# Substitutions in a nanobody against a Burkholderiaceae protein

Our target is the gamma-butyrobetaine hydroxylase-like N-terminal domain-containing protein from Burkholderiaceae.

Target sequence: MNVPERIDLDSRAHTLTLHWPGARLQCISHAALRGACPCAGCRRIRLAAGLVQAPEDVAVVDIHSMAYGVQLIFSDGHAQGIYPWPFLEALGTVAA

Starting nanobody, numbered sequentially: EVQLVESGGGLVQAGGSLRLSCVASGITIENHLLAWYRQPPGNERDWVATIYLTAPYYADSVKGRFTVSRDNAKNTLYLQMNSLEPEDTATYYCWDHFEEIWGQGTLVTVSS

Every structure and effect here comes from computational assessment of the interface, not from experiment.

## T50R and Y57I

We begin in the binder's CDR2 with T50R and Y57I. Thr50 rests against the target's Tyr68, and Tyr57 against its Ala67, Tyr68 and Trp85. If these substitutions go ahead, the starting design, our baseline, is predicted to remain by far the better binder.

No reliable bound structure emerges. Arginine may crowd Tyr68, or isoleucine may cover too little surface.

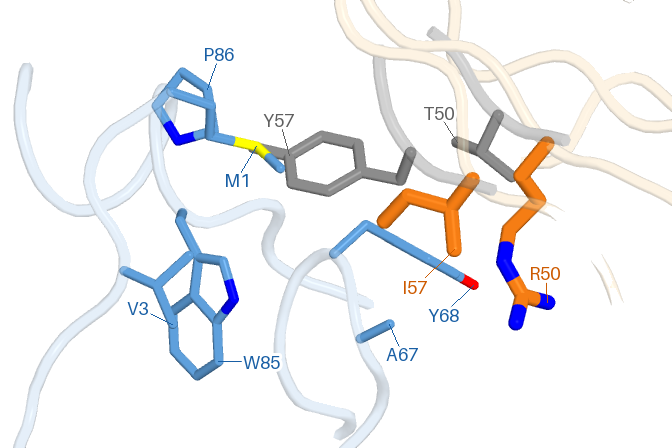
T50R and Y57I near target Met1, Val3, Ala67, Tyr68, Trp85 and Pro86, with old side chains gray, new ones orange and target residues blue. Throughout, dashed lines are the polar contacts of just the one model drawn; some don't hold up in repeat predictions, and the text doesn't count them.

## H32E and Y52L

Next come H32E and Y52L. The binder's His32, in CDR1, hydrogen-bonds to target Arg43, while its Tyr52 lies against target Pro84, Pro86 and Phe87. The pair makes predicted binding much weaker.

The variant cannot be placed with confidence. Aromatic rings stack well on prolines, so leucine may be a poor substitute.

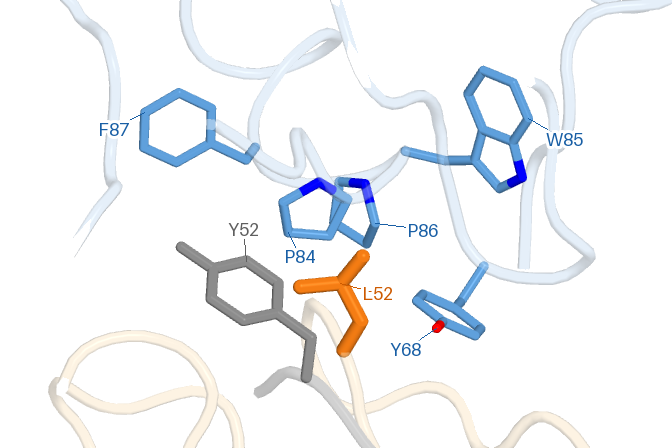
Y52L, laid onto the baseline pose, beside target Tyr68 and Pro84 through Phe87.

## H32D and E100D

Now take H32D, at the binder's contact with target Arg43, together with E100D in CDR3, where Glu100 leans on target Ala40. Once they are introduced, the modelled interaction strengthens, and we have a new baseline.

Binder Asp32 and Glu99 both form salt bridges with Arg43. Meanwhile, binder Asp100 only grazes Ala40, and binder His97 loses its hydrogen bond to target Tyr68. Charge pairing plausibly outweighs those losses, though we cannot credit either substitution alone.

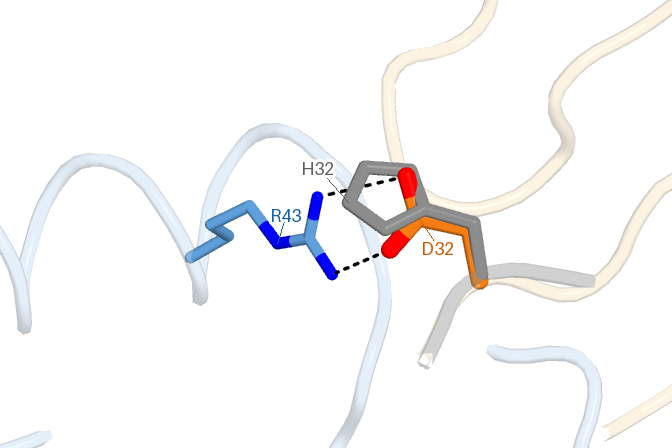
H32D beside target Arg43.

## P56T

This step tries P56T in CDR2, where the proline just brushes target Met1. Against the baseline, it likely loses on computed binding.

Threonine makes the same faint contact, so the contacts don't explain the loss. Perhaps proline helps hold the loop's shape.

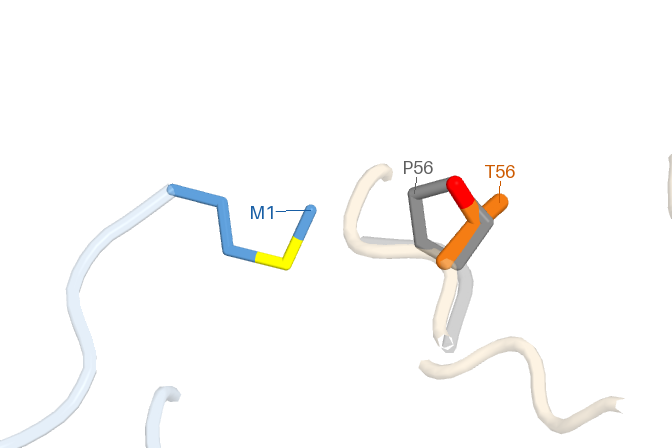
P56T beside target Met1.

## T50S and D100R

Consider T50S with D100R. The binder's Thr50 touches target Tyr68, and its Asp100 hardly reaches target Ala40. If we make both changes, we can expect the baseline to bind far better.

There is no dependable pose. Serine gives up a methyl group beside Tyr68, and arginine may disturb the charge pairing around target Arg43. Either could matter.

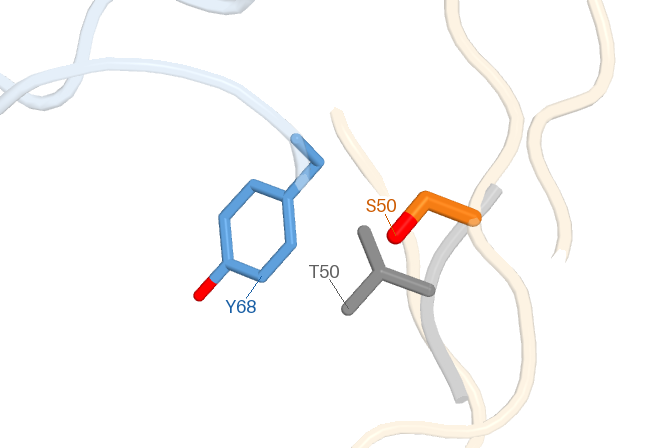
T50S beside target Tyr68.

## Y52M and E99V

Y52M changes the binder's ring over target Pro84, Pro86 and Phe87, while E99V changes a salt-bridge partner of target Arg43. Together they make computed binding far weaker.

The complex is too uncertain to inspect, but losing both a flat ring and a complementary charge could account for that.

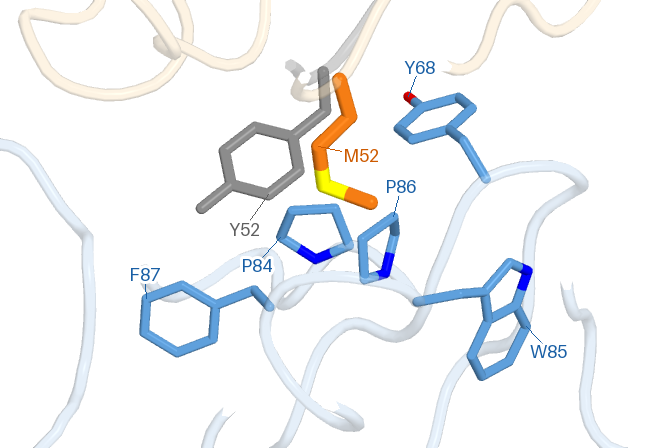
Y52M, overlaid on the baseline pose, with target Tyr68 and Pro84 through Phe87.

## P56T and H97E

Here P56T returns alongside H97E. The binder's Pro56 skims target Met1, and its His97, in CDR3, sits against target Tyr68. Once both are in, the predicted interaction strengthens, and we carry both forward.

Thr56 still only skims Met1, but Glu97 both packs against Tyr68 and hydrogen-bonds to it. Since P56T alone is unfavorable, the gain points to H97E, probably because a carboxylate readily accepts a hydrogen bond from tyrosine's hydroxyl.

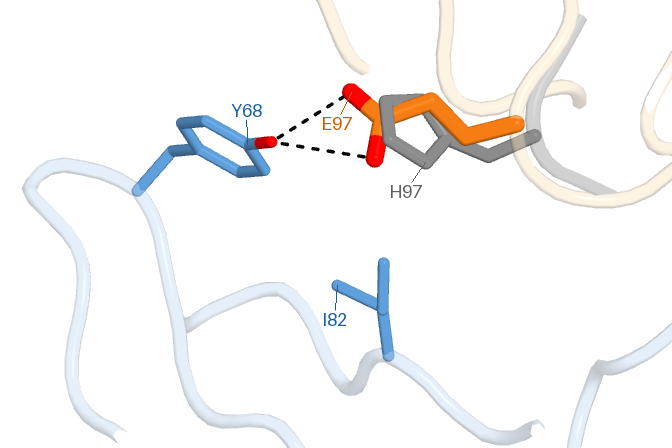
H97E beside target Tyr68 and Ile82.

## Y52F and Y57R

What about Y52F with Y57R? The binder's Tyr52 covers target Pro84, Pro86 and Phe87, and its Tyr57 now meets target Met1, Tyr68 and Trp85. Against the baseline, this pair likely loses heavily on predicted binding.

No convincing complex appears. Phenylalanine keeps the ring, so we might suspect arginine's charge on a largely nonpolar patch, but the missing hydroxyl could matter too.

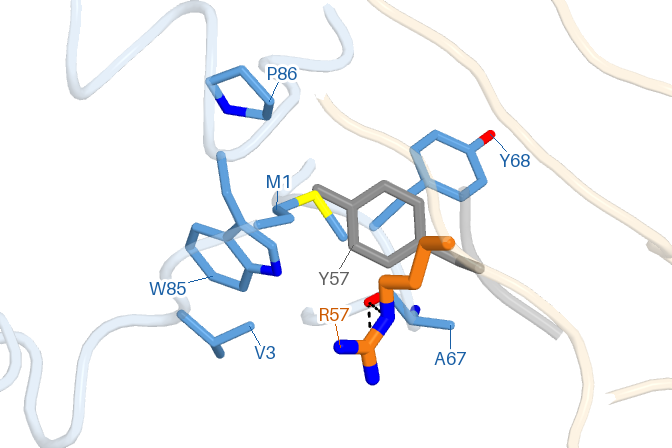
Y57R among target Met1, Val3, Ala67, Tyr68, Trp85 and Pro86.

## E97I

E97I replaces the binder glutamate that touches and hydrogen-bonds to target Tyr68. If it goes ahead, the baseline is predicted to be outperformed, so this variant takes over.

Ile97 packs against both Tyr68 and target Ile82, while the binder's framework Tyr37 picks up a hydrogen bond to Tyr68. The likely benefit is extra hydrophobic contact without leaving Tyr68 short of a polar partner.

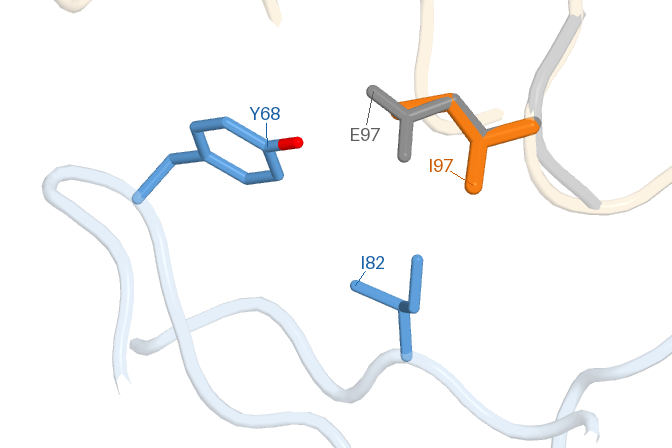
E97I beside target Tyr68 and Ile82.

## D32V and L33F

We move to CDR1 for D32V and L33F. The binder's Asp32 pairs with target Arg43, and its Leu33 nestles among target Tyr68, Ile82 and Pro84. These substitutions make modelled binding much weaker.

We get no trustworthy pose. Valine cannot form a salt bridge, and phenylalanine may be too bulky for leucine's space.

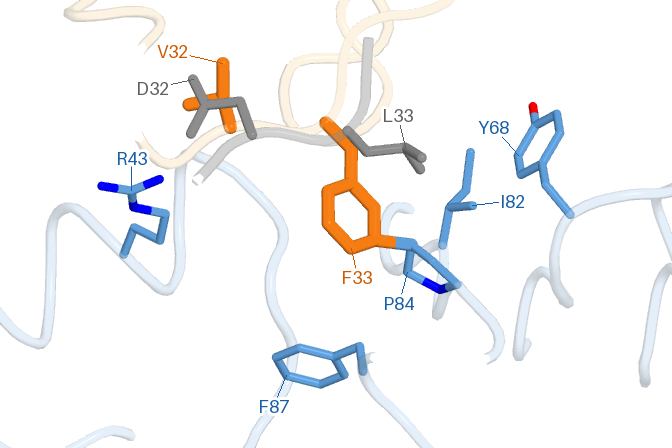
D32V and L33F with target Arg43, Tyr68, Ile82, Pro84 and Phe87.

## Y52H and Y57D

Y52H and Y57D revisit the binder's tyrosines, the first on target Pro84, Pro86 and Phe87, the second on target Met1, Tyr68 and Trp85. Once they are introduced, the computed interaction weakens sharply.

The binder's placement is unresolved. Smaller, more polar side chains probably suit these surfaces poorly, and aspartate is costly to bury.

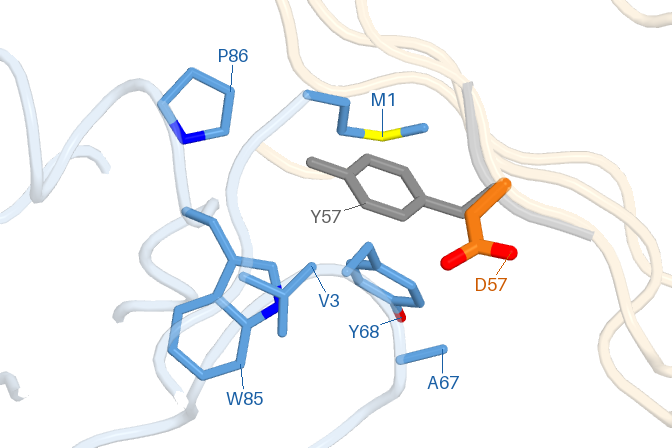
Y57D, laid onto the baseline pose, with target Met1, Val3, Ala67, Tyr68, Trp85 and Pro86.

## L33Y and A55S

This step combines L33Y and A55S. The binder's Leu33 contacts target Tyr68, Ile82 and Pro84, and its Ala55, in CDR2, contacts target Met1. Against the baseline, the combination likely loses on predicted binding, by a wide margin.

The binder shifts: its Tyr33 meets target Leu91 instead, Ser55 finds no stable partner, and Tyr57 leaves Met1. As with phenylalanine, a ring at position 33 may not fit, though neither is tested alone.

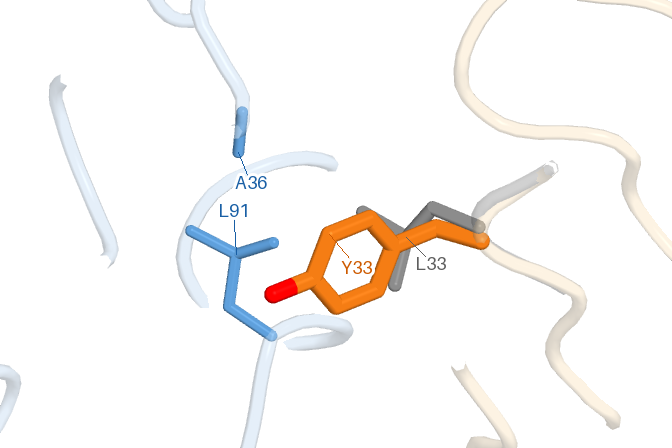
L33Y, with the old binder laid onto the new pose, near target Ala36 and Leu91.

## T50L and Y52V

Now we try T50L and Y52V, where the binder's threonine meets target Tyr68 and its tyrosine meets target Pro84, Pro86 and Phe87. If both go ahead, the baseline is expected to stay far ahead as a binder.

No clear binding arrangement results. Leucine may crowd Tyr68, while valine may fall short of the prolines.

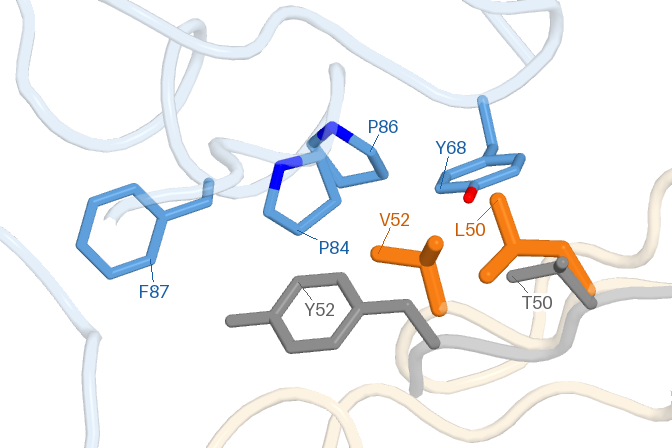
T50L and Y52V, overlaid on the baseline pose, with target Tyr68, Pro84, Pro86 and Phe87.

## Y52W and Y57I

Y52W enlarges the binder's ring on that same proline patch, and Y57I replaces its ring on target Met1, Tyr68 and Trp85. This makes predicted binding far weaker.

Trp52 keeps tyrosine's partners, but Ile57 no longer reaches Trp85, and binder Leu33 loses target Ile82. Thinner packing is a plausible cause, and either substitution could contribute.

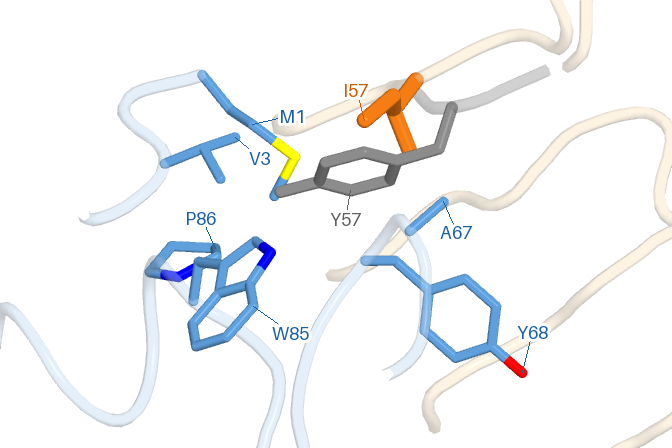
Y57I among target Met1, Val3, Ala67, Tyr68, Trp85 and Pro86.

## N31Y and E99K

N31Y and E99K both concern target Arg43, which the binder's Asn31 grazes from CDR1 and its Glu99 holds in a salt bridge. Once they are made, the modelled interaction weakens greatly.

The bound geometry is uncertain. Lysine probably turns attraction to Arg43 into repulsion, although we cannot separate that from tyrosine's added bulk.

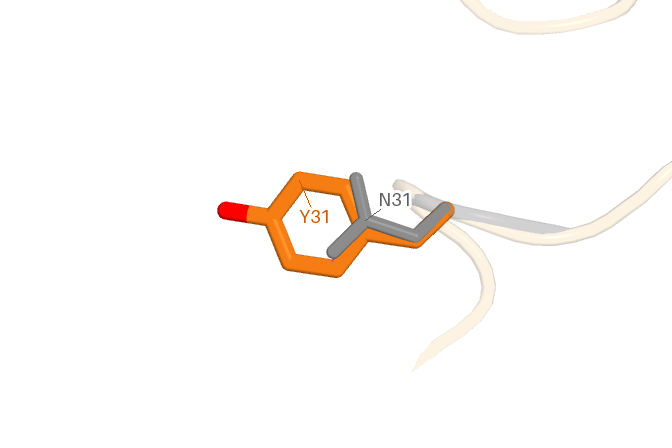
N31Y, laid onto the baseline pose, with no target residue close enough to draw.

## D32E

D32E lengthens the binder's CDR1 salt-bridge partner for target Arg43. Against the baseline, it likely ties on computed binding, and we keep aspartate.

Glu32 preserves the bridge, suggesting that charge matters more than length here. That also casts suspicion on Y52L in its earlier pairing with H32E, although the background differs.

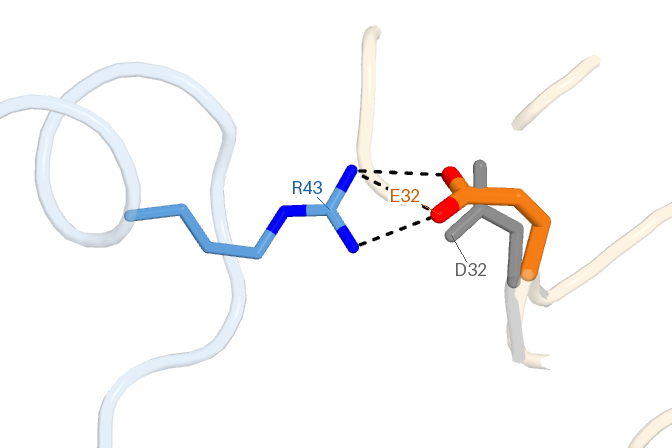
D32E beside target Arg43.

## H32D, P56T, H97I and E100D together

The best design carries these substitutions and is predicted to bind far better than the start.

Final sequence: EVQLVESGGGLVQAGGSLRLSCVASGITIENDLLAWYRQPPGNERDWVATIYLTATYYADSVKGRFTVSRDNAKNTLYLQMNSLEPEDTATYYCWDIFEDIWGQGTLVTVSS

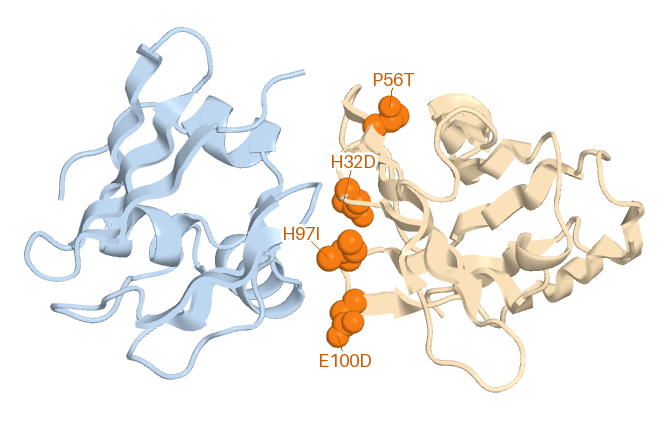
The final complex, with the target pale blue, the binder pale orange and side chains that differ from the start as orange spheres.

So what does this target want? Around its Arg43, the predictions favor acidic side chains at binder positions 32 and 99. Around its Tyr68 and Ile82, they favor the binder's aliphatic Leu33 and Ile97, with Trp47 and Thr50 packing against Tyr68 and Tyr37 supplying a hydrogen bond.

They also favor keeping binder Tyr52 over the target's prolines and binder Tyr57 against target Met1, Tyr68 and Trp85. The binder's Phe98, never varied, touches target Pro38, Arg43 and Pro84 and makes a backbone hydrogen bond with target Ala40.

On the binder, the predictions argue against replacing those CDR2 tyrosines or Thr50, putting a ring at position 33, or removing the acids facing Arg43. These warnings all come from paired substitutions, so the cost of each one alone remains an inference.